Fitting an antibody to a PIN domain-containing protein

The surface covered by this antibody lay on a PIN domain-containing protein. Strands supplied the hydrophobic side chains of isoleucine, phenylalanine and leucine, while the neighbouring loops and helices mixed serines, aspartates, asparagines and a histidine with further nonpolar groups.

The target sequence was: MIYMLDTNAVSNAAMNRGKVRETMLGHSPSNIFVSNIVLAELMYGFAKKSRPTLQATAEALLSTMTVLDWDDSVSDVYPAFRVGIEAKGRSLSYMDMLIAAHAHSIGAILVSSDAGMHNALADNVVDWY

The starting antibody Fv was: VH: QVQLVQSGAEVAKPGTSVKLSCKASGYAFSQKFYQWVKQRPGQGLEWIGTILGNPAFIGYAQKFQGKATLTADKSSKTVYMHLSSLASEDSAVYYCARLVYNAPDDEEYWGQGTSVTVSS VL: DIVMTQSHLSMSTSLGDPVSITCKASQDVEEDLAWYQQKPGQSPRRLIYSASNRDIGVPDRFTGSGAGTDFTFTISSVQAEDLAVYYCQQEDVRLSTFGGGTKLEIK

A model of the two together, with the target as the first chain:
Amino acid sequence: MIYMLDTNAVSNAAMNRGKVRETMLGHSPSNIFVSNIVLAELMYGFAKKSRPTLQATAEALLSTMTVLDWDDSVSDVYPAFRVGIEAKGRSLSYMDMLIAAHAHSIGAILVSSDAGMHNALADNVVDWY
Amino acid sequence: QVQLVQSGAEVAKPGTSVKLSCKASGYAFSQKFYQWVKQRPGQGLEWIGTILGNPAFIGYAQKFQGKATLTADKSSKTVYMHLSSLASEDSAVYYCARLVYNAPDDEEYWGQGTSVTVSS
Amino acid sequence: DIVMTQSHLSMSTSLGDPVSITCKASQDVEEDLAWYQQKPGQSPRRLIYSASNRDIGVPDRFTGSGAGTDFTFTISSVQAEDLAVYYCQQEDVRLSTFGGGTKLEIK
């Protein structure tokens, strides 16, 4: 299995909340991915409120993973993916939709504790909390 | 329908190089993982390496570092493997495959294989 | 590199009988293991991914189990079309390895 973490999953791993860090460290780091959208959200949070110890921990965890750019190859699959979610009567925020589409584009299971993600993605999402 | 079509058989002299191709058709090429696998006559499968089709990610087996180079061209939906410094042990069938790791709605596809014969 | 060991180079069975093929990893690979079938003159076909999940169109008689270092592939009732070489593969996208293969033969 390959996995893509959402923003809250990375934050929870960095804060050692739930079982997220334990579960993440139990997998090969080669099989763990993060969207550069998630990286942008994390760095925005640290710019908004200084937490230097937490930021250092998050950066150390991120250095073990592969950060992938959301590029035109995700754009190629995004329209059909979004239409499919919306046809089920589901909605995600624009940022959550971009992250979910990125996970879908590489065939990764999204790691998220968000109920909206679980409702939208069904078997293609897991909660490590 | 997704298909992977590999380039034709190669006959090469020792010390030369060859570039094999693997063309995807039918499905979007982008951010899919492709592996290359070697099989000598009468022997088992050997993993060479894996590339993301937008070559943001590449991994090689240690045995093939310096021997094999993987590249990808999104516009032609083709992945390539360059084999350098050919020797008799490089005579094999080489397969490419599009990998799917968690795919209730997608399938893993294999090319037909390309035979490489290194002879003096 | 992780070494994947299939202890039997070949196994003999009778049609309709169950058979199990084993694969041992040199270190913990969790559930990141695939099983492949290769018939003579054909490309490999993945049957099982993530240790226990059947791929699309794979019959129910094919099952996989295990985690960590010890994995088992089982055919519950061998059919004539199941005669092939079976490989395990460790599913690390940056550094993968195949087992040596186990040839399934009819007695």
């Amino acid at each position: 299995m390959i996995y893509m973490l959402d923003t809250n999953a990375v934050s929870n791993a960095a804060m050692n909340r739930g079982k997220v860090r334990e579960t993440m460290l139990g997998h090969s780091p080669s099989n763990i991915f993060v969207s550069n959208i998630v990286l942008a959200e994390l760095m925005y949070g640290f710019a908004k409120k200084s937490r230097p110890t937490l930021q250092a921990t998050a950066e150390a965890l991120l250095s073990t993973m592969t950060v992938l750019d959301w590029d035109d190859s995700v754009s190629d699959v995004y329209p059909a993916f979004r239409v499919g979610i919306e046809a089920k009567g589901r909605s995600l925020s624009y940022m959550d939709m971009l992250i979910a589409a990125h996970a879908h584009s590489i065939g990764a299971i999204l790691v998220s504790s968000d109920a909206g993600m679980h409702n939208a993605l069904a078997d293609n999402v897991v909660d490590w909390y | 329908q997704v298909q992977l079509v590999q380039s034709g058989a190669e006959v090469a002299k020792p010390g030369t190089s060859v570039k094999l191709s693997c063309k995807a058709s039918g499905y979007a090429f982008s951010q899919k993982f492709y592996q290359w696998v070697k099989q000598r006559p009468g022997q088992g499968l050997e993993w060479i390496g894996t590339i993301l089709g937008n070559p943001a990610f590449i991994g090689y087996a240690q045995k093939f570092q310096g021997k094999a180079t993987l590249t990808a061209d999104k516009s032609s939906k083709t992945v390539y493997m360059h084999l350098s410094s050919l020797a008799s042990e490089d005579s094999a069938v080489y397969y490419c495959a599009r990998l799917v790791y968690n795919a209730p709605d997608d399938e893993e596809y294999w090319g037909q294989g390309t035979s490489v014969t290194v002879s003096s | 590199d992780i070494v994947m060991t299939q202890s039997h180079l070949s196994m003999s069975t009778s049609l309709g009988d169950p058979v199990s093929i084993t694969c041992k990893a040199s270190q913990d690979v969790e559930e990141d293991l695939a099983w492949y079938q290769q018939k003579p003159g054909q490309s490999p076909r993945r049957l099982i991914y993530s240790a226990s999940n059947r791929d699309i169109g794979v019959p129910d008689r094919f099952t996989g189990s295990g985690a960590g270092t010890d994995f088992t592939f089982t055919i519950s009732s061998v059919q004539a079309e199941d005669l092939a070489v079976y490989y395990c593969q460790q599913e690390d996208v940056r550094l993968s390895t195949f087992g040596g293969g186990t040839k399934l033969e009819i007695k």

Numbering ran sequentially along each chain, heavy or light, with no antibody scheme applied. All the structures and effects described here came from computation, and none from experiment.

At the start, the heavy chain's CDR loops reached from target Ile2 and Phe33 across Leu68 to Asp71 and Ser73. The light chain made mostly polar contacts with target Met1 and the loop from His27 to Asn31. Each trial edited the best design so far, which we will call the template.

The first trial put serine in place of heavy Phe33, in CDR-H1, and predicted affinity fell. The ring had rested against target Ile2 and the target's own Phe33. With serine, the complex could not be modelled reliably, but a small polar group was probably a poor cover for that hydrophobic patch. The phenylalanine stayed.

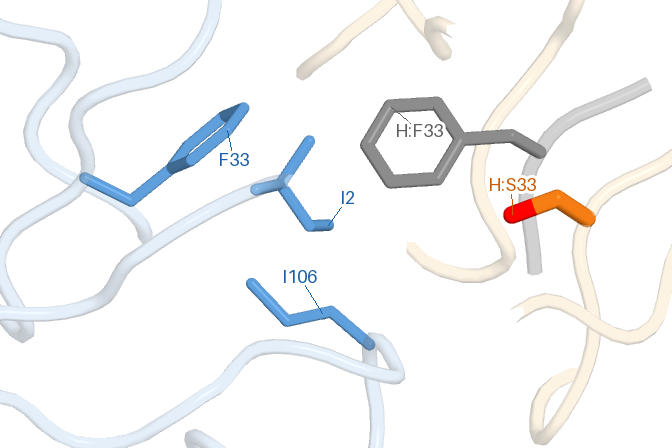
Serine in place of heavy Phe33, with the old side chain gray, the new one orange, and target Ile2, Phe33 and Ile106 blue. These views use one predicted model apiece and draw its polar contacts as dashes; the text counts only contacts that most of the models share.

With glutamine in place of heavy Ala56, in CDR-H2, predicted affinity rose. Alanine had only grazed target Leu68. Glutamine lay along Leu68 and Asp69 and hydrogen-bonded to both the backbone and the side chain of that aspartate. Its length apparently bridged a gap, bringing a neutral hydrogen-bond donor to an acidic site. This design became the template.

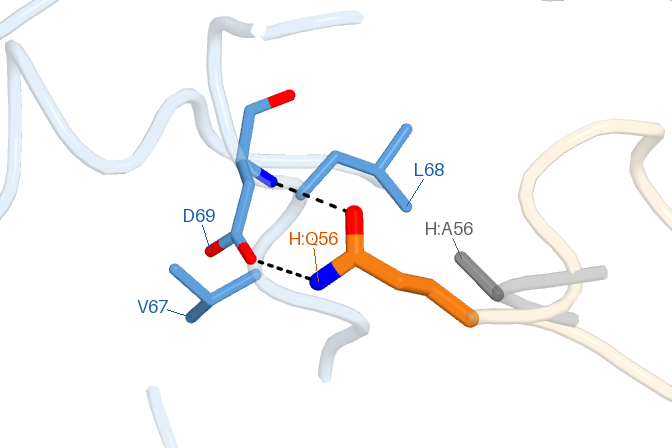
Glutamine in place of heavy Ala56, beside target Val67, Leu68 and Asp69.

The third trial combined valine in place of heavy Gln31 with phenylalanine in place of heavy Tyr101, and predicted affinity rose again. In CDR-H1, valine gave up glutamine's hydrogen bond to target Asp71 and its contact with Val74, but stayed against Ser73, Ser105 and Ile106. In CDR-H3, the ring met target Ile2 with or without its hydroxyl. Shedding polar groups beside nonpolar surface may have helped, although neither edit could be credited separately. Both were carried forward.

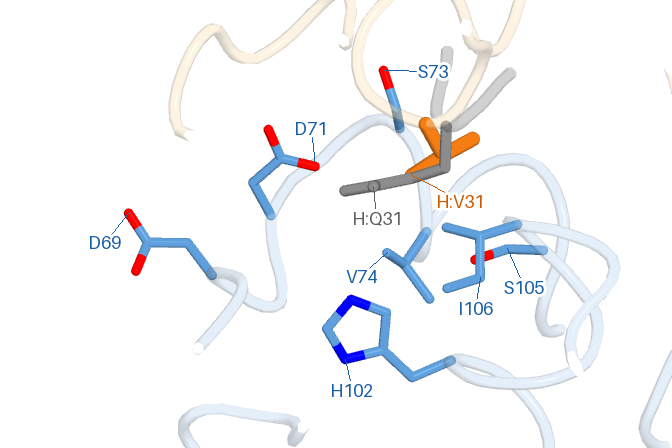
Valine in place of heavy Gln31, among target Asp71, Ser73, Val74, Ser105 and Ile106.

Next came isoleucine in place of heavy Val31. Predicted affinity fell sharply. Isoleucine still touched target Ser73 and Ser105 but lost Ile106, and across the interface light Val93 lost its packing and backbone hydrogen bond with target Asn31. Extra bulk on a side chain that branches so near the backbone may have nudged the whole antibody out of position. The template kept valine.

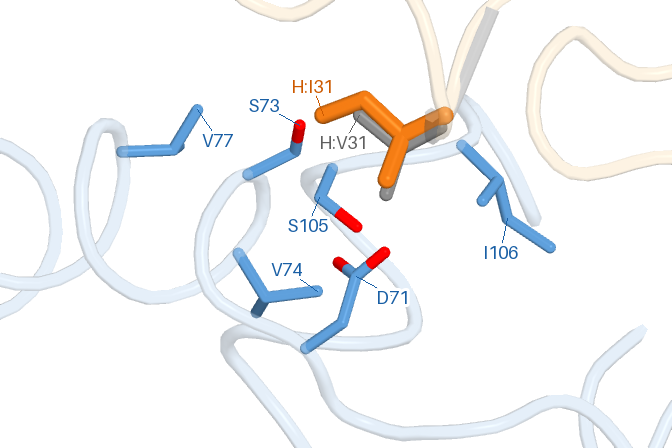
Isoleucine in place of heavy Val31, with target Ser73, Ser105 and Ile106 nearby.

Glutamate in place of heavy Phe57, in CDR-H2, brought a steep fall in predicted affinity. The ring had covered target Phe33 and Thr66, and the variant had no dependable docking arrangement. A likely reason was the cost of stripping water from a carboxylate beside an aromatic surface. The edit was dropped.

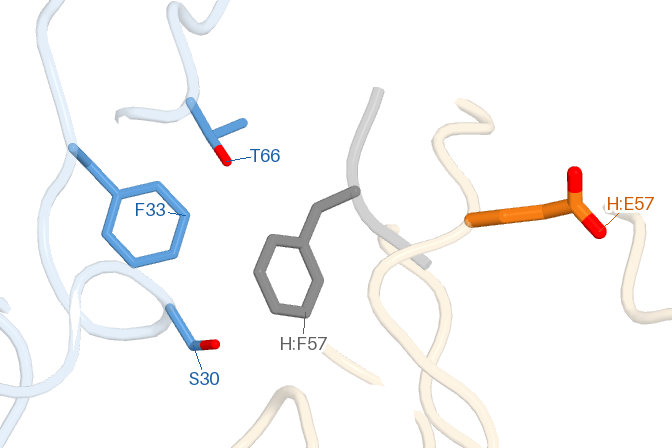
Glutamate in place of heavy Phe57, laid onto the earlier design's pose near target Ser30, Phe33 and Thr66.

The sixth trial put phenylalanine in place of both heavy Gln56 and light Asp32, and predicted affinity fell a long way. The glutamine had hydrogen-bonded to target Asp69, and the aspartate, in CDR-L1, to the backbone of target Met1. Phenyl rings could supply neither bond, which plausibly explained the loss. The variant's placement was too uncertain to read new contacts, and the two edits could not be disentangled. Neither was kept.

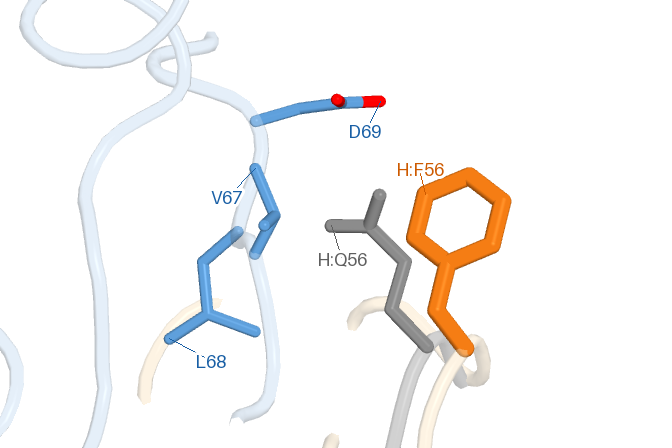
Phenylalanine in place of heavy Gln56, superimposed on the earlier design's pose beside target Val67, Leu68 and Asp69.

When leucine went in place of light Val93, in CDR-L3, predicted affinity rose substantially. Valine had touched target Ile2 and Asn31. Leucine kept the backbone hydrogen bond to Asn31 while its side chain now spanned Ile2 and Phe33, and light Glu91 regained a backbone hydrogen bond to target Asn31. Branching one carbon farther out seemingly let leucine cover more of the hydrophobic patch. This was the new template.

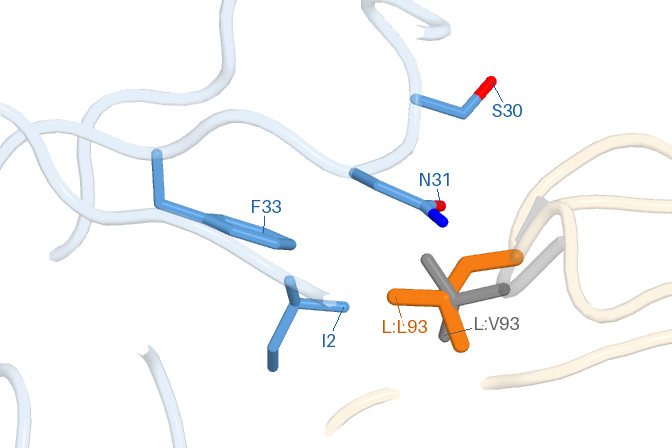
Leucine in place of light Val93, with target Ile2, Ser30, Asn31 and Phe33.

The eighth trial put tyrosine in place of heavy Phe57, and predicted affinity fell. The ring still lay against target Phe33 and Thr66, and its hydroxyl added a hydrogen bond to the backbone of target Ser30. Meanwhile, light Arg94 lost its hydrogen bond to target Thr66. The new bond perhaps failed to repay that loss and the cost of burying a hydroxyl. Phenylalanine remained.

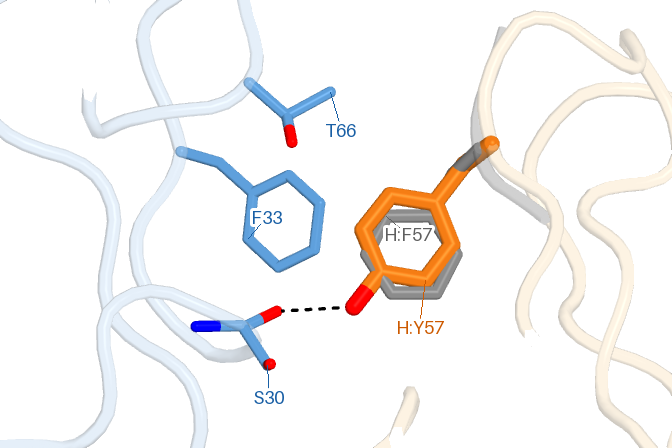
Tyrosine in place of heavy Phe57, next to target Ser30, Phe33 and Thr66.

Leucine in place of light Glu30, in CDR-L1, left predicted affinity about level. Leucine preserved the packing against target His27 without glutamate's hydrogen bond. Elsewhere, heavy Asn54 gained a hydrogen bond to target Asp71, heavy Ser30 exchanged its hydrogen bonds to target Ser73 for simple contact, and heavy Val31 slipped off target Ile106. These shifts may have cancelled out, and the template was unchanged.

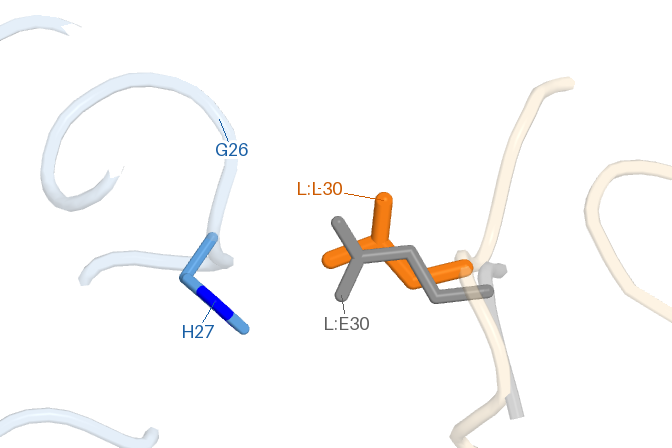
Leucine in place of light Glu30, beside target Gly26 and His27.

The tenth trial paired glycine in place of heavy Ser30, in CDR-H1, with leucine in place of light Glu30, and predicted affinity rose. Leucine again leaned on target His27, and heavy Asn54 again bonded to target Asp71. Glycine gave up serine's hydrogen bonds and hardly reached target Ser73, but its neighbour, heavy Val31, now held on to target Ile106 and added Val74. Since leucine alone had made little difference, glycine appeared to matter, by itself or in combination, perhaps by letting the loop settle more closely. Both edits entered the template.

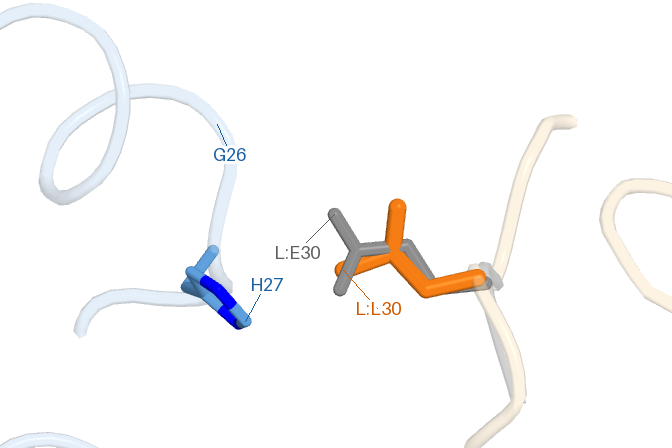
Leucine in place of light Glu30 in the paired variant, with target Gly26 and His27.

With glycine in place of heavy Ala28 and phenylalanine in place of heavy Tyr34, both in CDR-H1, predicted affinity scarcely moved. Alanine had only brushed target Asp76 and Val77, and glycine made no lasting contact. Neither ring at heavy position 34 engaged the target steadily, so there was presumably little to gain or lose. Both edits were left behind.

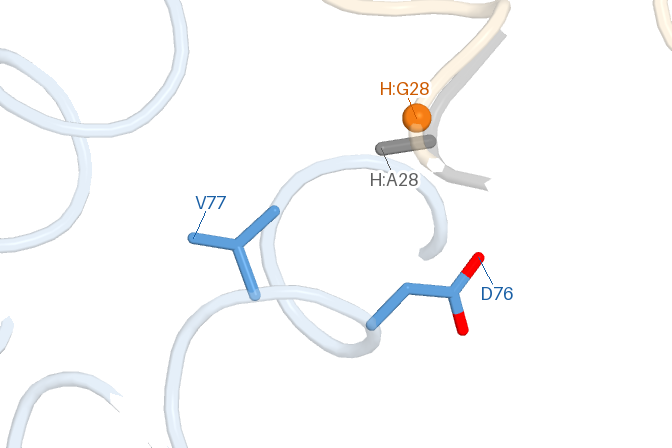
Glycine in place of heavy Ala28, near target Asp76 and Val77.

The twelfth trial put glutamine in place of heavy Val31 and glutamate in place of heavy Gln56. Predicted affinity fell markedly. The restored glutamine kept valine's contacts and recovered the hydrogen bond to target Asp71. Glutamate still lay along target Leu68 and Asp69 and bonded to the aspartate's backbone, but the bond between side chains gave way to two negative charges close together. Repulsion was a likely contributor, though the reversal at heavy position 31 may also have cost something. The template stood.

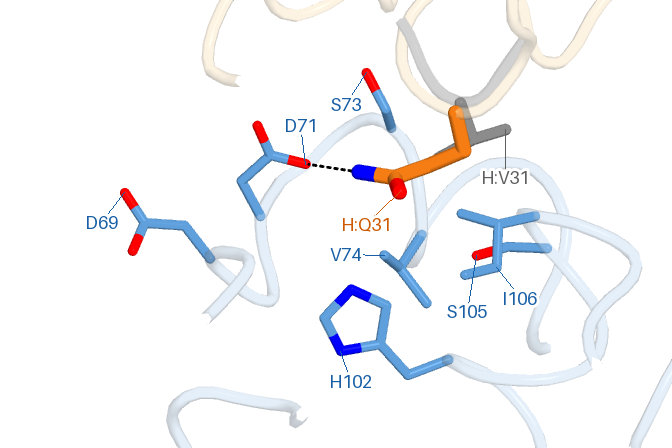
Glutamine in place of heavy Val31, among target Asp71, Ser73, Val74, Ser105 and Ile106.

Then came leucine in place of heavy Phe57, and predicted affinity held roughly steady. Leucine kept the contact with target Phe33 and lost Thr66, while heavy Phe33 picked up target Ile2. Taken with the glutamate and tyrosine trials, this suggested that being nonpolar mattered more here than being aromatic. The template retained phenylalanine.

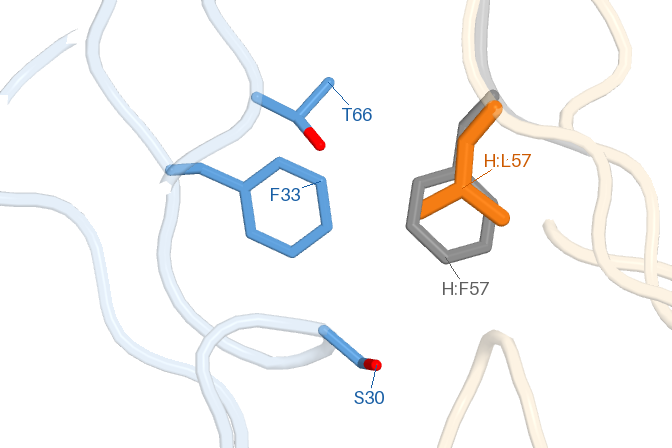
Leucine in place of heavy Phe57, with target Ser30, Phe33 and Thr66.

Serine in place of heavy Val100, in CDR-H3, made no appreciable difference to predicted affinity. Neither side chain had a persistent contact with the target, which probably explained the tolerance. The edit was not adopted.

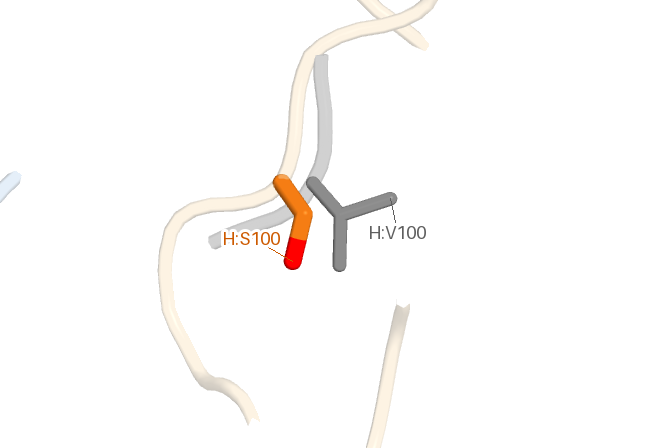
Serine in place of heavy Val100, with no target residue close enough to be drawn.

The best design overall was therefore the one from the tenth trial, with predicted affinity far above the start and a confidently modelled interface. Its new residues were heavy Gly30, Val31, Gln56 and Phe101, and light Leu30 and Leu93.

Its sequence was: VH: QVQLVQSGAEVAKPGTSVKLSCKASGYAFGVKFYQWVKQRPGQGLEWIGTILGNPQFIGYAQKFQGKATLTADKSSKTVYMHLSSLASEDSAVYYCARLVFNAPDDEEYWGQGTSVTVSS VL: DIVMTQSHLSMSTSLGDPVSITCKASQDVLEDLAWYQQKPGQSPRRLIYSASNRDIGVPDRFTGSGAGTDFTFTISSVQAEDLAVYYCQQEDLRLSTFGGGTKLEIK

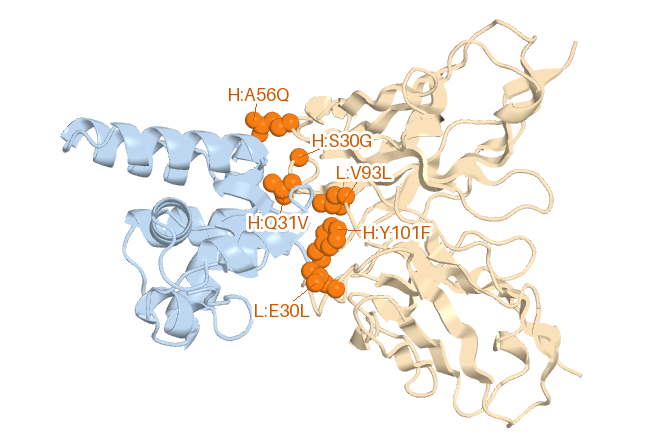
The whole final complex, with the target pale blue, the binder pale orange, and side chains that differ from the start as orange spheres.

So what did this target want from a binder? The predictions favored nonpolar cover over target Ile2 and Phe33, supplied by heavy Phe33 and Phe101, phenylalanine or leucine at heavy position 57, and light Leu93, the most helpful single edit. At the acidic stretch they favored neutral amides, with heavy Gln56 bonding to target Asp69 and heavy Asn54 to target Asp71. Against the helices they favored compact heavy Val31 beside Gly30, though each arrived with a second edit. Light Asp32, Glu91, Asp92 and Arg94 added hydrogen bonds, and heavy Lys74 formed a salt bridge with target Asp72, but their individual worth went untested.

The predictions argued against serine at heavy position 33, a charge or hydroxyl at heavy 57, and isoleucine at heavy 31. Less certainly, because those edits came in pairs, they also disfavored an acid facing target Asp69 and phenyl rings where side chains had hydrogen-bonded to target Asp69 and Met1.